Engineer: The target is an HPt domain-containing protein from Marispirochaeta aestuarii: METPFNQSMLQEIYEGDTDLFMELMEMVQNRVFDDMEEIRTLIRRNEHRQLRHKVHQTKSMLVSIAAGPSVSAAENLEAAVREGRDAEYSSLFSSLVFEIRALIAYYKEGNWRSHF
The starting nanobody is: QVQLVESGGGLVQAGGSLRLSCTASGRTEGFIFVAWFRQAPGKERDRVSAIGWELGYTWYHDSVKGRFTISRDNAKNTVYLQMNSLKPEDTAVYYCAAFQYPSGHLTPADSYWGQGTQVTVSS

The two are predicted to dock like this:
């Protein structure tokens, strides 16, 4: 089972500062699903410029918490948007949502602390 | 290559203010966030504040909330730390660090550190 957080990035970025990480995770939890709804709407309305921007913002947020699998899913969607491969948007978006849900569930279980 | 240069440190009386600057040169594409750290003699290095390079979200250590403000000017590749209501306990060497995500790959972020700037707060 692959963990939702990249351990070496967590250690490098946070250096054991669980308070900083928890504060950033609180920010992510409070906004990420609203961001997912915005992306879904932008895909449906075919608003490519705004979609590219919002996917990039979402990736940047996920990188800041070292969320490796979620970052990979966001990168795949970002690349498809950049290249206009709109037949892939729904599938790649679904993968991103899945990884984000797995990330949040893992965080709430508390086992992420073993990476600090 | 990325280089960071801090400036703005100095000696100030308690209650005073200083503004630190951290200017990045080189390839800044892929910066995730920039953080200020401080280290007093005999103490471990603490993260003081951080700012998201593109998204602008900010974080502050509890000991500085309400007194310090981090901001950025991406046109100048510069991050600022405005330090108000300074206390003797704020005396430390202040370092800026940038964390950069390599394009196209899921690898550990590269980190770059400045040389540090001394802040001394007299009572």

Analyst: All structures and binding outcomes here are computational predictions, and none has been measured.

Engineer: Numbering each chain sequentially, would Phe33Lys in the binder's CDR1 make it better?

Analyst: Probably not; it looks worse, so the start remains the current lead. Neither version settles into a reliable pose, leaving no contacts to explain why.

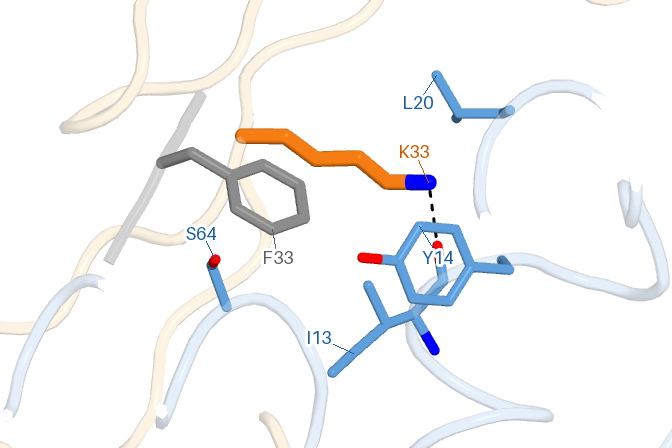
Phe33Lys near the target's Ile13, Tyr14, Leu20 and Ser64, with the old side chain gray, the new one orange and target residues blue. Here and below, any dashes link polar atoms that lie close in one sampled model; some don't hold up in repeat predictions, and the text doesn't count them.

Engineer: Is a mutant with Ile32Leu in CDR1, Tyr57Thr in CDR2 and His105Phe in CDR3 a stronger binder?

Analyst: No, it is predicted to be weaker. The pose remains uncertain, and no single change can be blamed.

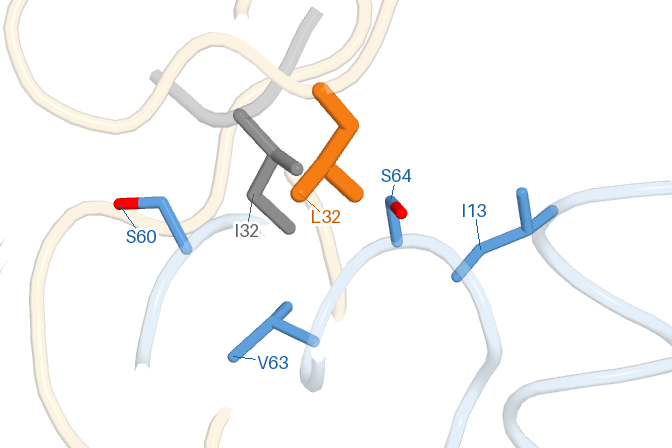
Ile32Leu with the target's Ile13, Ser60, Val63 and Ser64.

Engineer: Does Leu55Lys in CDR2 hurt binding?

Analyst: Yes, the prediction says it does, again with no dependable pose to interpret.

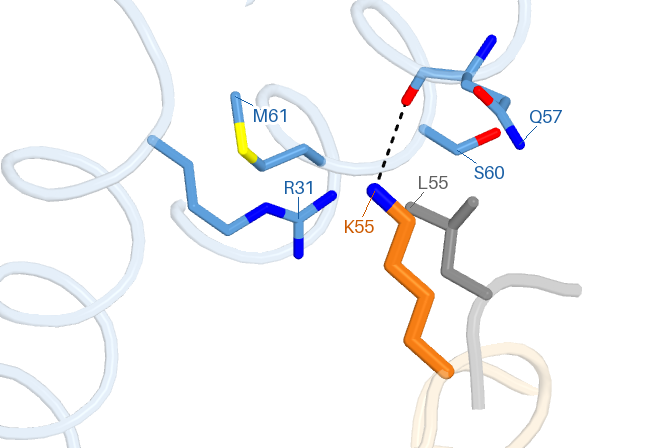
Leu55Lys with the target's Arg31, Gln57, Ser60 and Met61.

Engineer: Would Ile32Phe in CDR1 make the binder better?

Analyst: Probably, yes, by a wide margin, and it becomes the current lead. A credible pose emerges, with Phe32 against the target's Met9, Ile13, Val63 and Ser64. The broad ring likely anchors the binder on this largely hydrophobic helical patch.

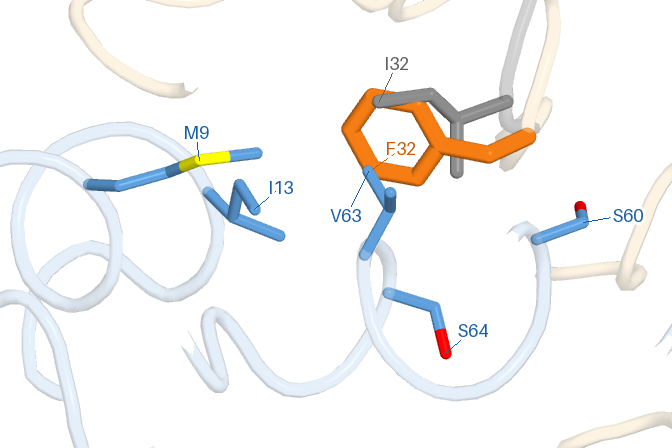
Ile32Phe with the target's Met9, Ile13, Val63 and Ser64.

Engineer: Tyr101 in CDR3 lies against the target's Val63, Val71 and Glu75, hydrogen bonding to the last. Is the Tyr101Asn mutant a stronger binder?

Analyst: No, it is predicted to be far weaker, and the pose becomes unreliable. Asparagine may be too polar to cover the valines.

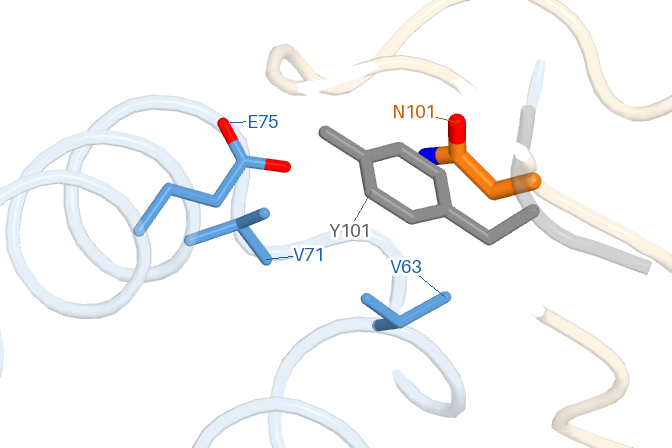
Tyr101Asn with the target's Val63, Val71 and Glu75.

Engineer: The backbone of Gly104 in CDR3 hydrogen bonds to the target's Glu75. Does Gly104Tyr hurt binding?

Analyst: Yes, in the prediction. The tyrosine only grazes Glu75. The binder's Tyr101 gains the target's Met9, but Phe32 and Leu106 lose it, suggesting that the bulk disturbs the loop while adding little.

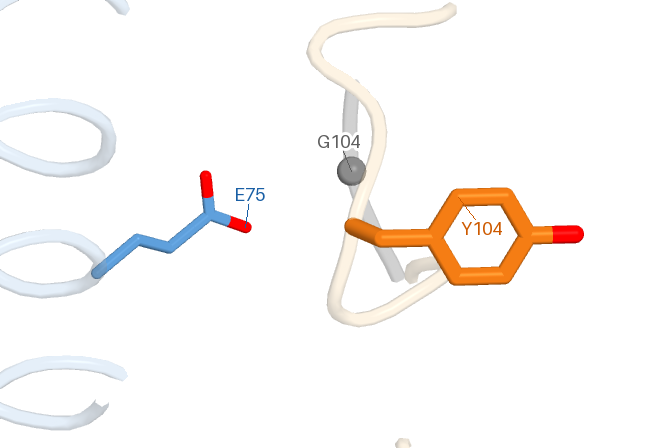
Gly104Tyr with the target's Glu75.

Engineer: Ala109 in CDR3 makes a backbone hydrogen bond to the target's Glu12. Would Ala109Val make the binder better?

Analyst: Probably, yes, and it is carried forward. Valine keeps that bond and reaches the target's Met9. This nonpolar contact seems to outweigh losses elsewhere, including Phe32's touch on Met9 and Gly104's hydrogen bond.

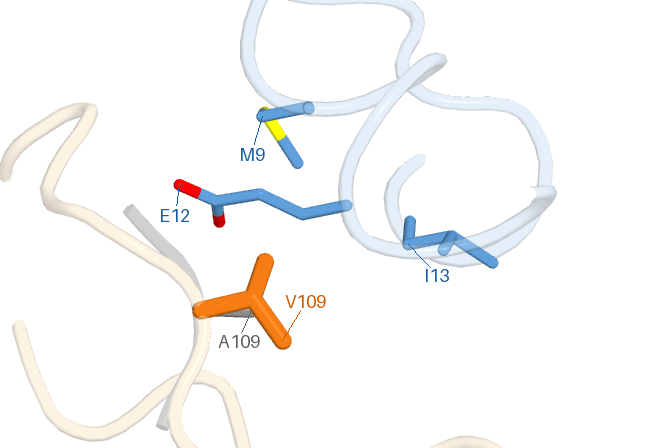
Ala109Val with the target's Met9, Glu12 and Ile13.

Engineer: Tyr57 in CDR2 rests on the target's Leu24 and Met27 and hydrogen bonds to Ser64. Is the Tyr57Phe mutant a stronger binder?

Analyst: Yes, it is predicted to be stronger and becomes the current lead. The hydrogen bond goes, but the ring now spans the target's Leu20, Glu23, Leu24 and Met27. Without a hydroxyl to satisfy, it may settle better on this greasy helix face.

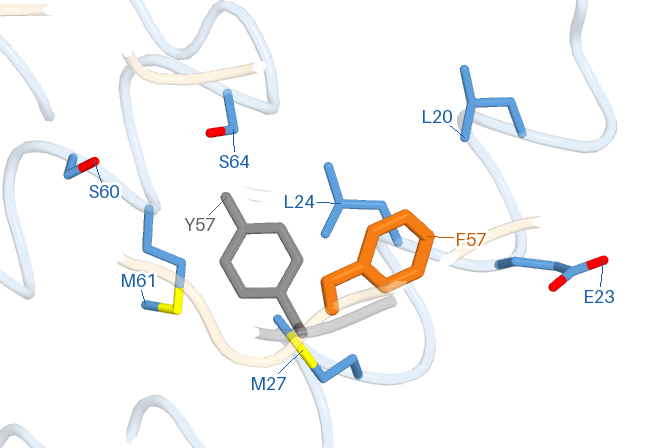
Tyr57Phe with the target's Leu20, Glu23, Leu24, Met27 and Ser64.

Engineer: Take Gly56Asp in CDR2 with Tyr101Thr, Ser103Pro and Pro108Lys in CDR3. Gly56 has no stable contact, Tyr101 meets the target's Val63, Val71 and Glu75, Ser103 brushes Glu75, and Pro108 brushes Glu12. Does this set hurt binding?

Analyst: No, it is predicted to help, and all four are kept. Thr101 holds only the target's Val63, perhaps through a methyl group that asparagine lacks. Asp56 grazes Met27, while Pro103 and Lys108 make no lasting contact. These contacts don't explain the gain, and no change can be credited alone.

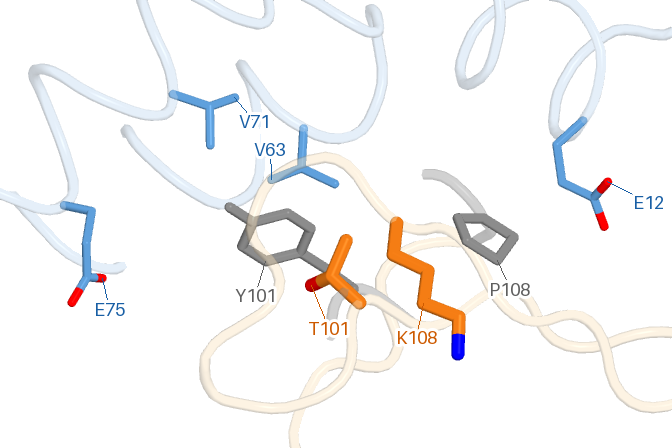
Tyr101Thr and Pro108Lys with the target's Glu12, Val63, Val71 and Glu75.

Engineer: Leu106 in CDR3 sits against the target's Ser72 and Glu75. Would Leu106Glu make the binder better?

Analyst: Probably not; it looks unchanged, so the current lead stays. Glutamate lies against Val71 and Glu75, and the binder's Thr107 picks up Val71. The position appears tolerant, even of charge.

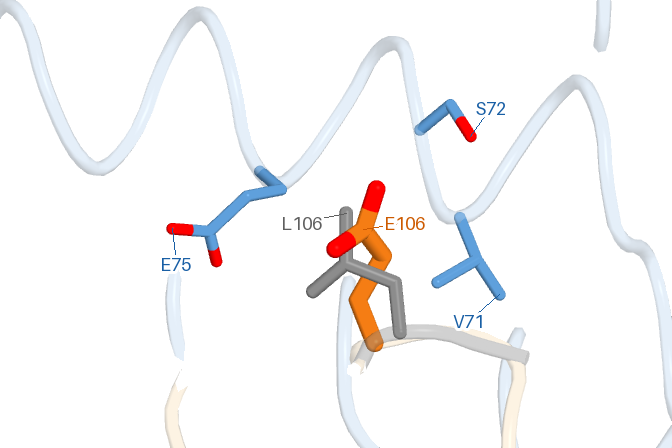
Leu106Glu with the target's Val71, Ser72 and Glu75.

Engineer: Ser111 in CDR3 hydrogen bonds to the target's Glu12. Is the Ser111His mutant a stronger binder?

Analyst: No, it is expected to bind about as well and isn't kept. Histidine also bonds to Glu12, so either donor seems to serve.

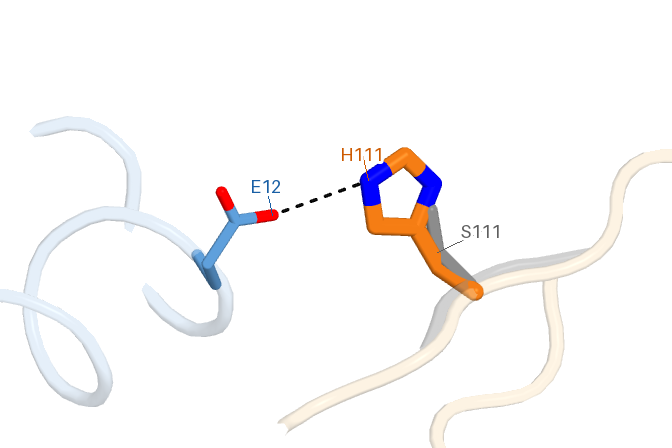
Ser111His with the target's Glu12.

Engineer: Leu55 in CDR2 contacts the target's Met27 and Met61. Does Leu55Pro hurt binding?

Analyst: Yes, predicted binding drops. Proline still meets both methionines and adds Leu24, while the binder's Glu54 trades its hydrogen bond to the target's His56 for a salt bridge to Arg31. The small, rigid ring may reshape the loop and fill the site less well.

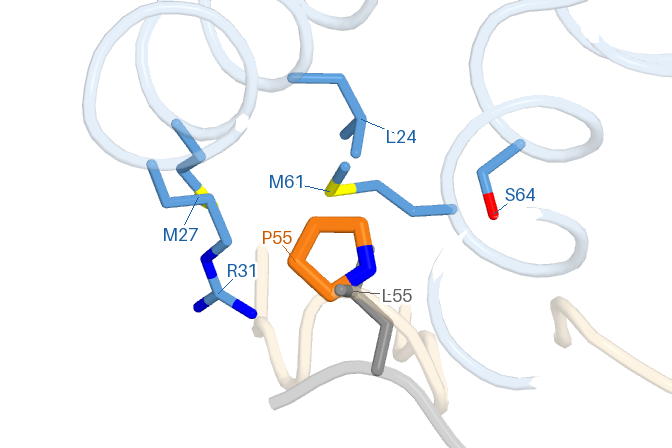
Leu55Pro with the target's Leu24, Met27, Arg31 and Met61.

Engineer: Consider Leu55Val and Trp59Phe in CDR2 with Val109Phe in CDR3. Leu55 touches the target's Met27 and Met61, Trp59 touches Leu20 and Glu23, and Val109 touches Met9, Glu12 and Ile13. Would these make the binder better?

Analyst: Probably not; it looks worse. Each replacement keeps the same partners, but the binder's Arg47 and Glu54 lose hydrogen bonds to the target's Tyr14 backbone and His56, and Phe99 leaves Ile13. The altered sizes may shift the fit, though the changes can't be separated.

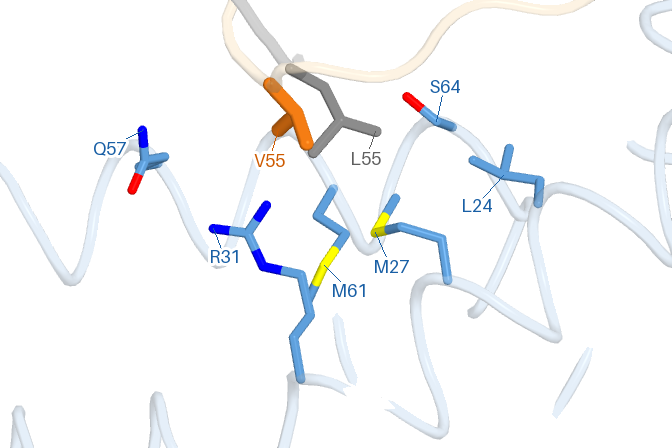
Leu55Val with the target's Leu24, Met27 and Met61.

Engineer: Phe32 in CDR1 now covers the target's Ile13, Val63 and Ser64. Is the Phe32Gly mutant a stronger binder?

Analyst: No, it is predicted to be much weaker. Glycine only skims Ser64, presumably leaving the hydrophobic patch unfilled. That supports an anchoring role for this side chain.

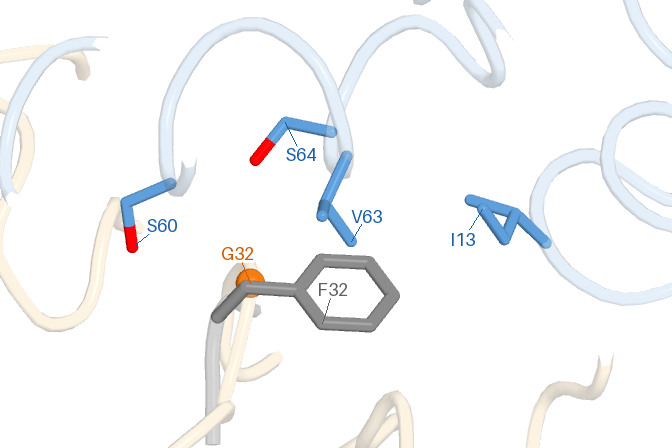
Phe32Gly with the target's Ile13, Val63 and Ser64.

Engineer: What about Phe32Leu at that site, with Phe99Asn and Leu106Glu in CDR3? Phe99 touches the target's Ile13, and Leu106 touches Ser72 and Glu75. Do these hurt binding?

Analyst: No, predicted binding is essentially unchanged, and the current lead stays. Leu32 still covers Ile13 and Val63, and Asn99 keeps Ile13. Glu106 forms a salt bridge with the target's Lys59 but sits near the like-charged Glu75, effects that may cancel. Leucine seems adequate at 32 in this setting, although it gave no reliable pose in the earlier combination.

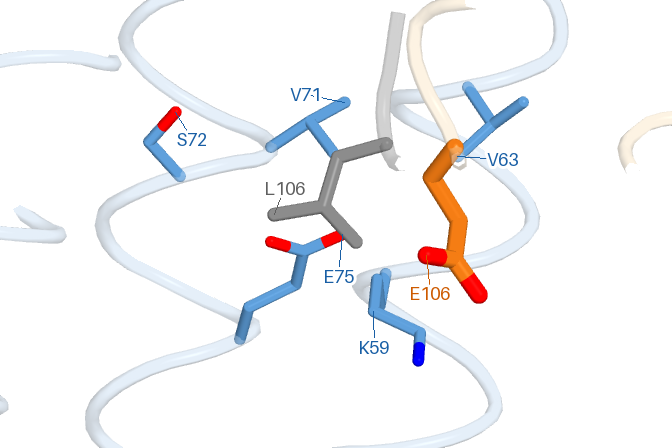
Leu106Glu with the target's Lys59, Val63 and Glu75.

Engineer: Take Phe33Leu in CDR1, Leu55Phe in CDR2 and Leu106Pro in CDR3. Phe33 contacts the target's Ile13, Leu24 and Ser64, Leu55 contacts Met27 and Met61, and Leu106 contacts Ser72 and Glu75. Would these make the binder better?

Analyst: Probably, yes, and all three are kept. Phe55 spreads across the target's Leu24, Met27, Ser60, Met61 and Ser64, while Leu33 only brushes Ile13 and Leu20. Pro106 retains Glu75, and the binder's Arg45 loses a salt bridge to Glu15. The larger ring may fill room freed at 33, but no mutant isolates that effect.

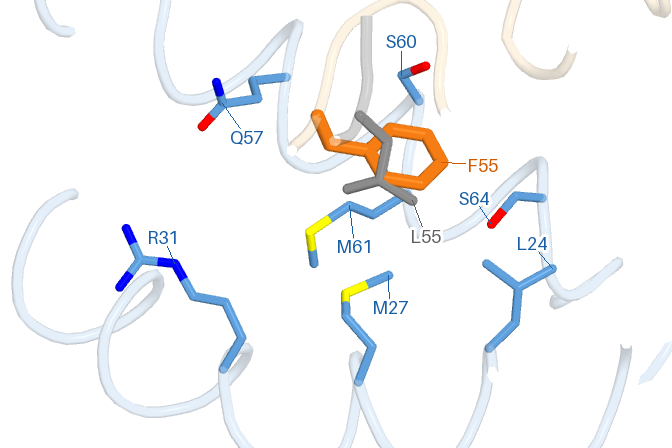
Leu55Phe with the target's Leu24, Met27, Ser60, Met61 and Ser64.

Engineer: Which design comes out best overall?

Analyst: That last mutant, with a confidently modelled interface and far better predicted binding than the start: QVQLVESGGGLVQAGGSLRLSCTASGRTEGFFLVAWFRQAPGKERDRVSAIGWEFDFTWYHDSVKGRFTISRDNAKNTVYLQMNSLKPEDTAVYYCAAFQTPPGHPTKVDSYWGQGTQVTVSS

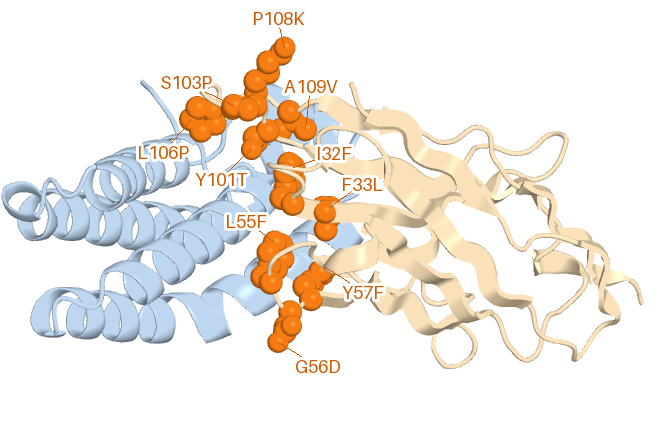
The final complex, with the target pale blue, the binder pale orange and side chains that differ from the start as orange spheres.

Engineer: What does this target want from a binder?

Analyst: The predictions favor hydrophobic coverage of its helices. Binder position 32 needs a large nonpolar side chain over the target's Ile13 and Val63, with phenylalanine best supported. Phenylalanine also suits 57, along the helix from Leu20 to Met27, and appears to suit 55, against Met27 and Met61. Valine at 109 covers Met9, and tyrosine or threonine at 101 covers Val63.

Polar contacts accompany that core in the model: the binder's framework Arg47 with the target's Asp17 and the backbone of Ile13 and Tyr14, Glu54 with His56, and a donor at 111 with Glu12. Position 106 looks forgiving.

The predictions disfavor glycine at 32, asparagine at 101, tyrosine at 104, proline at 55 and, on the uncertain starting pose, lysine at 33 or 55.